# Editing a minibinder against an Activator of Hsp90 ATPase 1 family protein

The surface covered by this binder was a patchwork of helix, strand and loop, where tyrosines and leucines lay among glycines, serines and charged side chains. It belonged to an Activator of Hsp90 ATPase 1 family protein from Bacteroidota. All structures and binding effects described here were computed, not measured.

Target sequence: MCMKNQTKITAEPGRQELFITREFEAPPEMVFKAFTIPEWLAQWMLPAEQNMRVDFMDYKTGGSYRFILSNINGRDIGIFGVVHEVSAPERIIRTFEYEGLPERGHLALEKTVFETLPGERTKVTIQFICESVEYRDGLVNSGMEKHTSESHKKLDELLAKSNATN

The binder, 74 residues long, met this surface with three strands and a loop.

Starting binder sequence: MLEKLRKRLKERMPDEDVRILAILQIFGNDSAFVTYNGKVMVVNIADQDENIDAEIEEMVERRIDKIVKAVESQ

Modelled complex:
């Protein structure tokens, strides 16, 4: 296990975008499966104290998705969107929207890119483009880095297990 | 809790174009989705003290303070 793989969030002041980057010890095809197969995604997407369920996930151009996030001692929250592109094993482009707002359209554009690294490794870059700087800053300031890092550690474990059984 | 926060926000900022759209738990933290002058903000309103004996009114005040501070930082 490589202790140097870290989740990093980059959010230049005054911009509406943020980047999440992380390297993984698995080839792009396997990492891509972890992001696109409902059973795999449900195992890692949330930290240990939370649970995720895929309601539907039609990952193709013009498709859509809805995930249910269950928090310990909190109410369930839904996230959903439409899918612009799924190009295995390289790229996913979708919208991202929280349920529970009184109106539609408060979304982010989310682009996930999977790049090959030497040694059967992958660099994942997730770009969020939010509707405003204030929305973007709020996401960052609401605990995004710690939450995502904990999920990525679970993904490390899933990938290590899957590699060992091949 | 949402209606209590809306009432207190109007009392604390009566002349501002500010509204609470929703309270959602994102990234493990209660967060208020707020409009201010036509823009949506996300404000982390999680209470770090974990005072389980706190009255609802005290909880409302601590959460409103966080929203007001965030709006005033604009």
């Amino acid at each position: 296990m490589c202790m140097k793989n870290q989740t990093k969030i980059t959010a230049e002041p005054g911009r509406q975008e943020l980047f999440i980057t992380r390297e993984f010890e698995a080839p792009p095809e396997m990492v891509f499966k972890a992001f696109t197969i409902p059973e795999w995604l449900a195992q890692w997407m949330l930290p240990a104290e939370q649970n995720m369920r895929v309601d539907f996930m039609d990952y193709k151009t013009g498709g859509s998705y809805r995930f249910i996030l269950s928090n310990i001692n909190g109410r369930d929250i839904g996230i959903f969107g439409v899918v612009h592109e799924v190009s295995a094993p390289e790229r996913i482009i979708r919208t991202f929207e929280y349920e529970g707002l009184p109106e539609r359209g408060h979304l982010a554009l989310e682009k996930t890119v999977f790049e090959t690294l030497p040694g059967e490794r992958t660099k994942v870059t997730i770009q969020f483009i939010c509707e405003s700087v204030e929305y973007r800053d709020g996401l960052v300031n609401s605990g995004m880095e710690k939450h995502t890092s904990e999920s990525h550690k679970k993904l490390d474990e899933l990938l290590a297990k899957s590699n060992a059984t091949n | 809790m949402l209606e209590k926060l809306r009432k207190r926000l109007k009392e604390r900022m009566p002349d501002e174009d500010v509204r609470i759209l929703a309270i959602l738990q994102i990234f493990g933290n209660d967060s208020a989705f707020v409009t201010y002058n036509g823009k949506v903000m996300v404000v982390n309103i999680a209470d770090q003290d974990e005072n389980i004996d706190a009255e609802i009114e005290e909880m409302v005040e601590r959460r409103i303070d966080k929203i007001v501070k965030a709006v005033e930082s604009q």

A script chose the edits. Each mutant was built on the current lead, meaning the best design up to that point, and compared with it.

## Mutant 1: lysine in place of Gln48

The binder's Gln48 sat in a loop and made no lasting contact with the target. Lysine there was predicted to boost binding and was carried forward. It found no consistent partner either, so the contacts did not explain the gain.

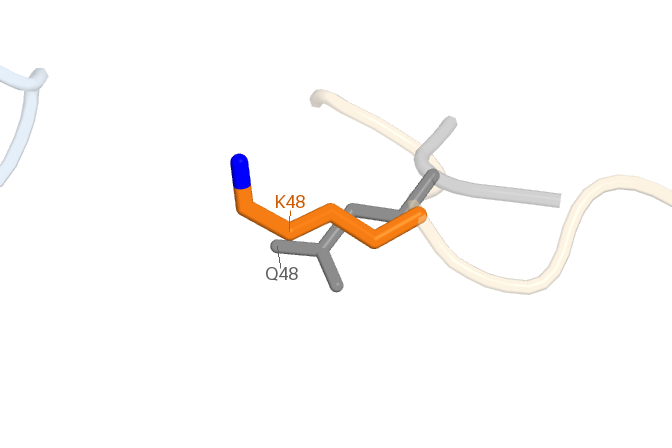
Lysine in place of Gln48, with the old side chain gray and the new one orange; target residues, blue in close-ups, were too distant to draw. Dashes in these pictures mark polar contacts in a single prediction; only those that persist from model to model count as bonds in the text.

## Mutant 2: methionine in place of Leu21, leucine in place of Val42

On the binder's first strand, Leu21 rested against the target's Leu101, Pro102 and Glu103. On its third, Val42 met the target's Tyr135 and Gly138. The calculation disfavored the pair, and both edits were dropped.

Methionine kept only Pro102, while the new leucine also reached the target's Leu139. Elsewhere, binder Ile26 lost target Ser142. The longer side chains may have disturbed the fit, though neither could be blamed individually.

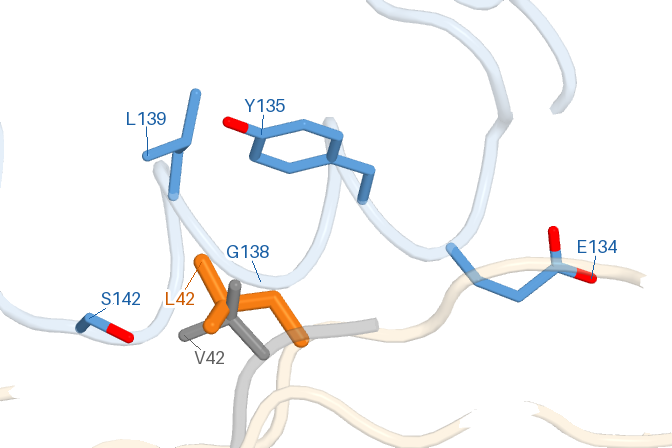
Leucine in place of Val42, near the target's Tyr135, Gly138 and Leu139.

## Mutant 3: isoleucine in place of Leu21, aspartate in place of Leu24

Both leucines belonged to the binder's first strand, with Leu21 along the target's Leu101 to Glu103 and Leu24 against its Tyr98. This mutant was predicted to diminish binding sharply and was set aside.

Isoleucine lost Leu101, aspartate touched the target's Ile77 instead of Tyr98, and other contacts with target Ser142 and Tyr135 disappeared. Burying a charge among hydrophobic groups is costly, making aspartate the likelier cause, although it was never tried alone.

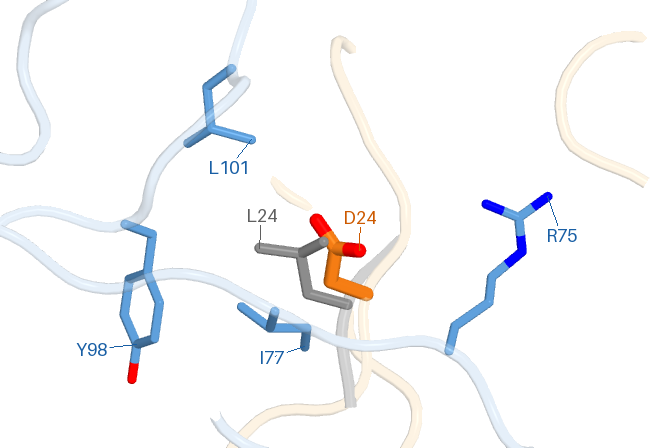
Aspartate in place of Leu24, with the target's Arg75, Ile77, Tyr98 and Leu101.

## Mutant 4: tyrosine in place of Gln25, lysine in place of Thr35

Gln25, on the binder's first strand, lay against the target's Asn71, while Thr35, on the second, only grazed the target's Glu103. The calculation favored this mutant, which became the current lead.

Tyrosine preserved the Asn71 contact, and lysine formed a salt bridge with Glu103. A long, positive side chain suits an acidic loop residue, so the bridge was a plausible reason, but this comparison could not separate the edits.

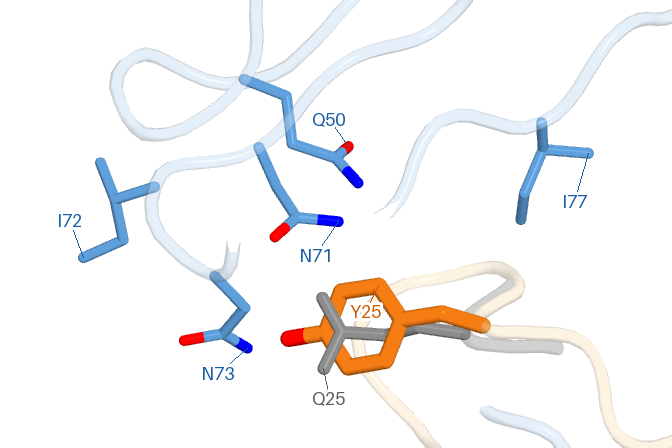
Tyrosine in place of Gln25, beside the target's Gln50, Asn71 and Asn73.

## Mutant 5: leucine in place of Lys39, tyrosine in place of Asn44

On the binder's third strand, Lys39 brushed the target's Ser132 and Glu134. Asn44, further along, hydrogen-bonded to the backbone of target Asn141 and leaned on the adjacent Ser142. The combination was strongly disfavored by the calculation and discarded.

The mutant could not be placed reliably on the target. A bulky tyrosine may have crowded the helix, or removing a positive charge near Glu134 may have mattered.

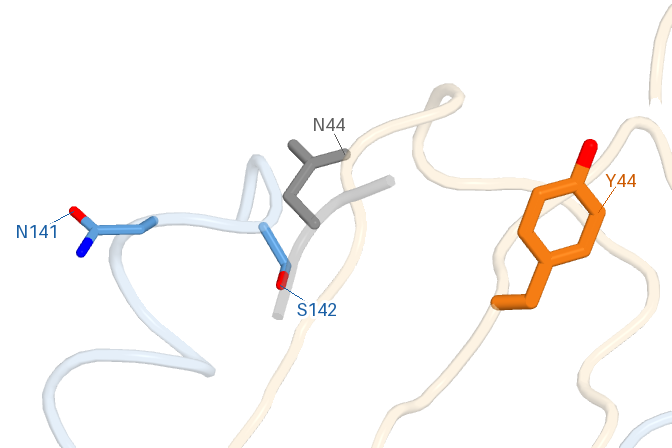
Tyrosine in place of Asn44, overlaid on the current lead's pose beside the target's Asn141 and Ser142.

## Mutant 6: glutamate in place of Lys69

Lys69, in the binder's second helix, had no regular partner on the target. Reversing its charge was predicted to leave binding about the same, and lysine stayed. Glutamate also lay outside the interface, which probably explained the indifference.

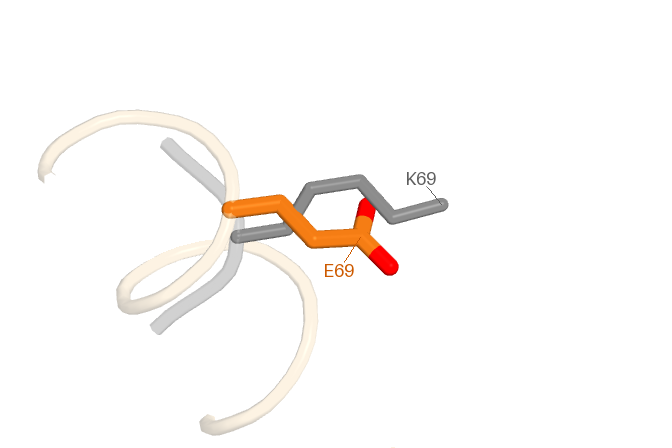
Glutamate in place of Lys69, with no target residue near enough to draw.

## Mutant 7: isoleucine in place of Lys35

The binder's Lys35 held the salt bridge to the target's Glu103. Isoleucine was predicted to diminish binding greatly, so the current lead stood.

The new side chain scarcely reached Glu103, and binder Leu21 lost touch with that residue too. Short and uncharged, isoleucine could not replace the bridge, the likely source of the loss.

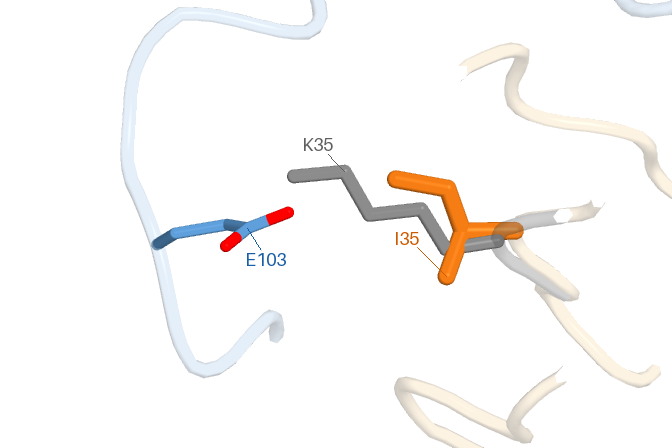
Isoleucine in place of Lys35, next to the target's Glu103.

## Mutant 8: leucine in place of Phe27

From the loop after the binder's first strand, Phe27 nestled among the target's Leu139, Ser142, Gly143, Met144 and His147. The calculation heavily disfavored leucine, and phenylalanine was retained.

No dependable model of the complex emerged. Since leucine is also hydrophobic, the result suggested that this site needed the size or flat face of the ring.

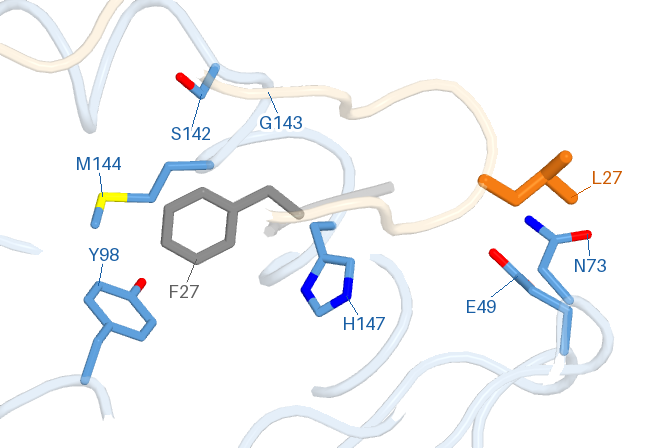
Leucine in place of Phe27, overlaid on the current lead's pose near the target's Ser142, Gly143, Met144 and His147.

## Mutant 9: leucine in place of Asn44

The binder's Asn44 touched the target's Ser142 and hydrogen-bonded to the backbone of its Asn141. Leucine was predicted to boost binding, and this mutant took over as the current lead.

The hydrogen bond went, but the Ser142 contact remained. Binder Leu24 gained target Gly100, binder Ile26 lost Ser142, and binder Lys48 came near the similarly charged target Lys146. These mixed shifts gave no clear explanation. Perhaps leucine, close to asparagine in size, covered the helix while being easier to remove from water.

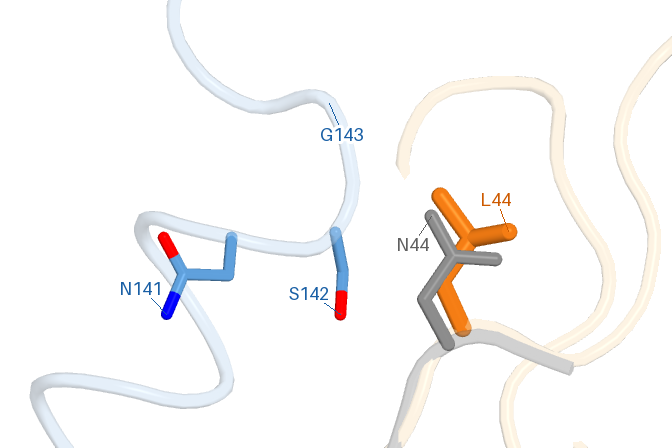
Leucine in place of Asn44, against the target's Asn141, Ser142 and Gly143.

## Mutant 10: serine in place of Ile56

Ile56 lay in the binder's second helix, without any persistent target contact. The calculation was essentially neutral on serine, which was not adopted. It stayed off the interface as well, and a new contact between binder Leu24 and target Leu101 brought no evident benefit.

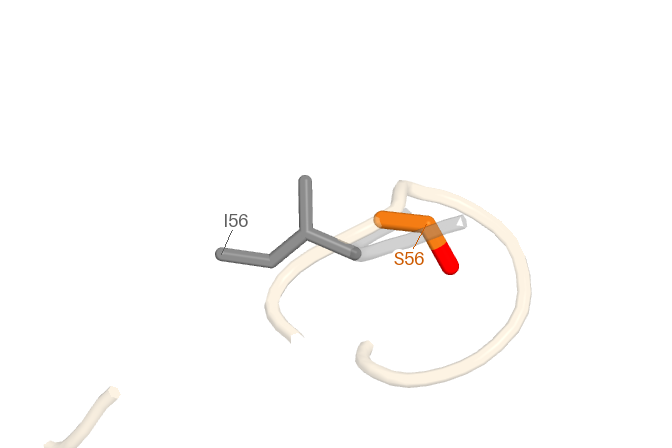
Serine in place of Ile56, with the target too far away to be drawn.

## Mutant 11: lysine in place of Ile26

Ile26, at the end of the binder's first strand, pressed against the target's Tyr98. Lysine was predicted to diminish binding severely and went no further.

The binder's position became uncertain, leaving no new contacts to inspect. Most likely, a charged group was poorly tolerated where a branched hydrocarbon had covered the aromatic ring.

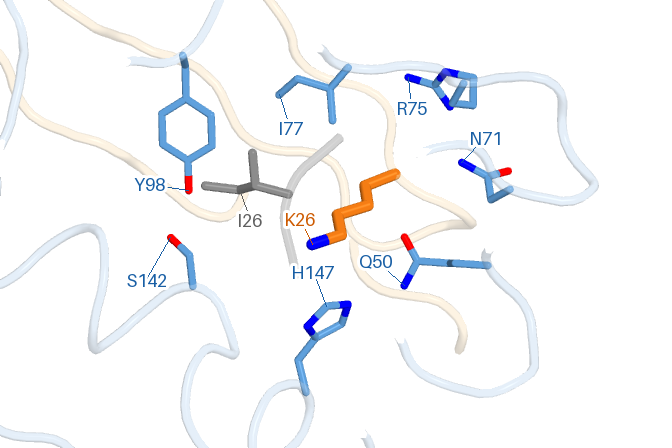
Lysine in place of Ile26, overlaid on the current lead's pose among the target's Ile77, Tyr98, Ser142 and His147.

## Mutant 12: glycine in place of Ala22

The binder's Ala22, in the first strand, only skimmed the target's Gly100 and Leu101. Predicted binding hardly changed with glycine, so alanine remained.

Glycine kept a faint contact with Leu101. Binder Leu24 traded target Ile77 and Gly100 for Leu101, while binder Tyr25 and Val40 picked up target Gln50 and Gly105, respectively. The methyl group apparently contributed little, or these shifts offset its loss.

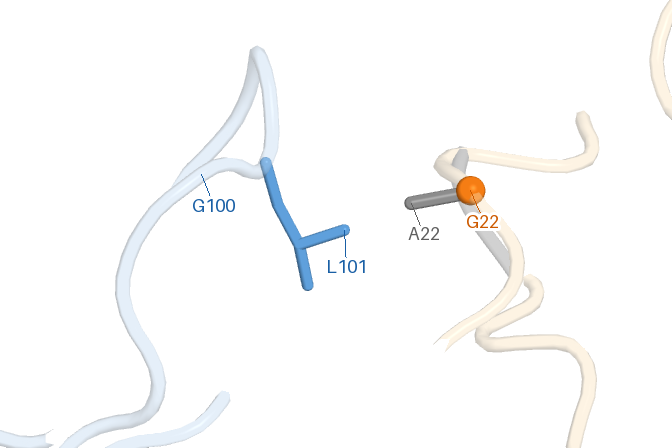
Glycine in place of Ala22, by the target's Gly100 and Leu101.

## Mutant 13: tyrosine in place of Leu21, proline in place of Phe33

In the current lead, Leu21 touched the target's Pro102, and Phe33, on the second strand, sat among the target's Tyr98, Leu101 and Tyr135. The calculation disfavored this mutant by a wide margin, and neither edit was kept.

It yielded no trustworthy bound arrangement. Proline removed the aromatic ring and a backbone NH of the kind that strands use to pair, making it a natural suspect, but tyrosine may have contributed.

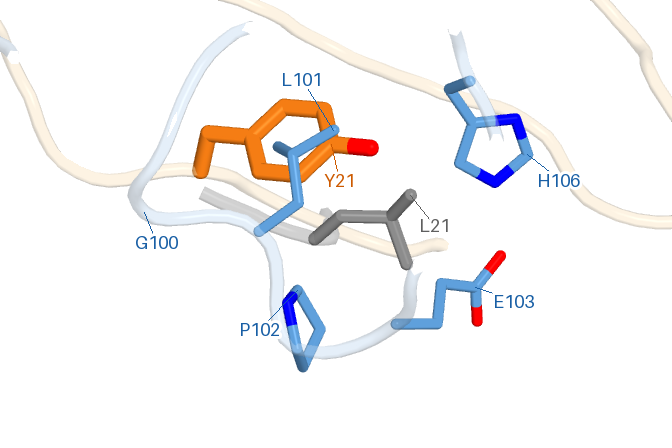
Tyrosine in place of Leu21, overlaid on the current lead's pose near the target's Leu101, Pro102 and Glu103.

## Mutant 14: leucine in place of Phe33

This time the binder's Phe33, spanning the target's Tyr98, Leu101 and Tyr135, was edited alone. Leucine was predicted to diminish binding steeply and was rejected.

Of those partners it held only Leu101. Binder Tyr25 gained target Gln50, and binder Leu24 lost target Gly100. The smaller side chain seemed unable to fill the space beside the tyrosines.

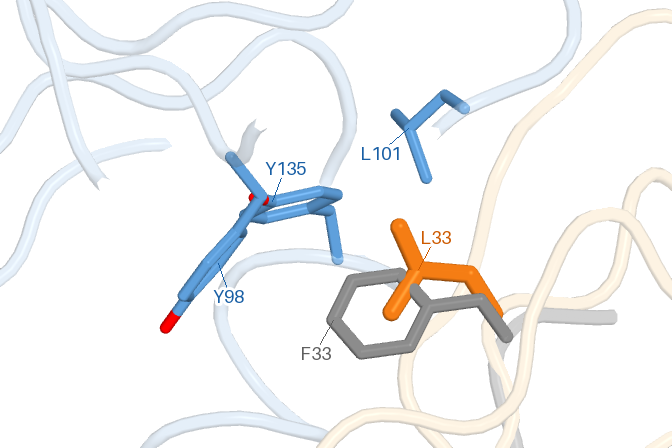
Leucine in place of Phe33, facing the target's Tyr98, Leu101 and Tyr135.

## Mutant 15: glycine in place of Ala22, glutamine in place of Tyr25

Binder Ala22 lightly touched target Gly100 and Leu101, while binder Tyr25 lay against target Asn71 and Arg75. The pair was neither favored nor disfavored by the calculation, leaving the current lead unchanged.

Glycine again grazed Leu101. The restored glutamine lost Arg75 but touched Asn71 and hydrogen-bonded to it. Among other shifts, binder Asp30 lost its salt bridge to Arg75. Because glycine alone had been neutral, tyrosine seemed to offer little over glutamine, pointing to binder Lys35 as the likelier source of the gain in mutant 4.

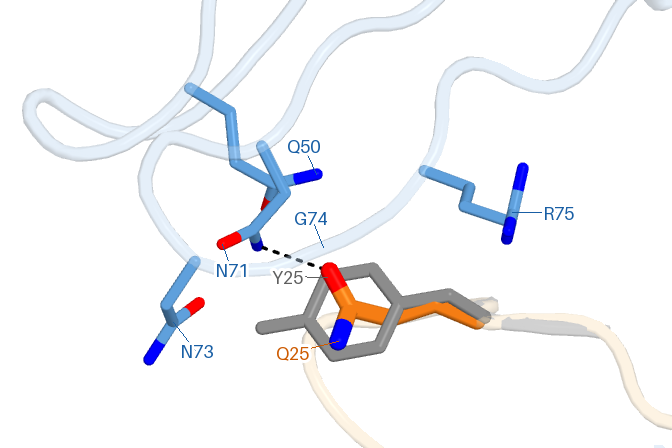
Glutamine in place of Tyr25, near the target's Gln50, Asn71 and Arg75.

## Mutant 16: methionine in place of Lys35

The binder's Lys35 both rested against the target's Glu103 and paired with its charge. Methionine was strongly disfavored by the calculation, and lysine stayed.

Methionine still lay against Glu103 but made no salt bridge, and binder Leu24 lost target Gly100. Together with the isoleucine result, this suggested that reaching the glutamate was insufficient without a positive charge.

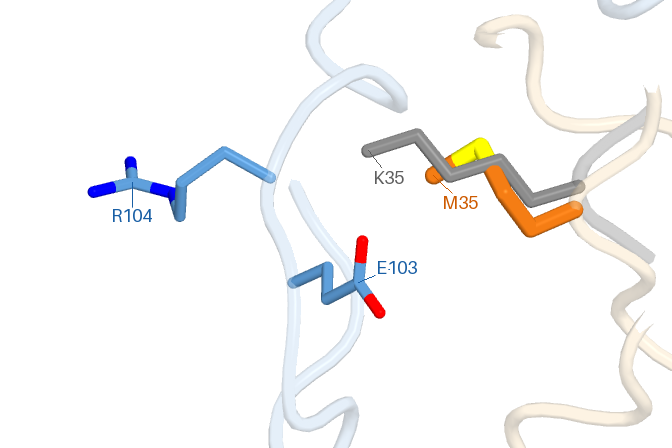
Methionine in place of Lys35, alongside the target's Glu103.

## The final design and what the predictions favored

The best design overall was mutant 9. It carried tyrosine in place of Gln25, lysine in place of Thr35, leucine in place of Asn44 and lysine in place of Gln48. Together these were predicted to boost binding greatly over the start, and the interface was modelled with confidence.

Final binder sequence: MLEKLRKRLKERMPDEDVRILAILYIFGNDSAFVKYNGKVMVVLIADKDENIDAEIEEMVERRIDKIVKAVESQ

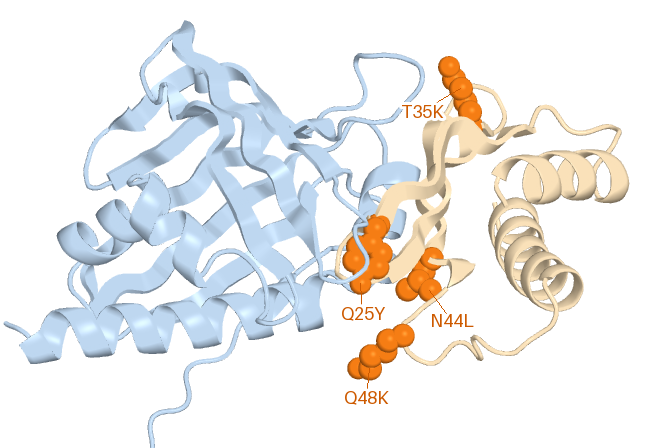
The whole final complex, with the target pale blue, the binder pale orange and side chains that differ from the start as orange spheres.

The predictions favored a hydrophobic center carried by two binder rings: Phe27 against the target's Leu139, Met144 and His147, and Phe33 against its Tyr98, Leu101 and Tyr135. Beside them, the binder's nonpolar Leu24 and Ile26 covered target Tyr98. At the edges, the calculation preferred a positive side chain at binder position 35, paired with target Glu103, and leucine over asparagine at binder position 44, against target Ser142. Binder Lys48 was favored for no visible reason, while positions 22, 25, 56 and 69 tolerated the alternatives tried.

The predictions argued against shrinking either phenylalanine to leucine, putting lysine at binder position 26 or removing the charge at 35. Aspartate at 24, proline at 33, leucine at 39 or 42, tyrosine at 44 and replacements for binder Leu21 also deserved caution, although each was disfavored only as part of a pair.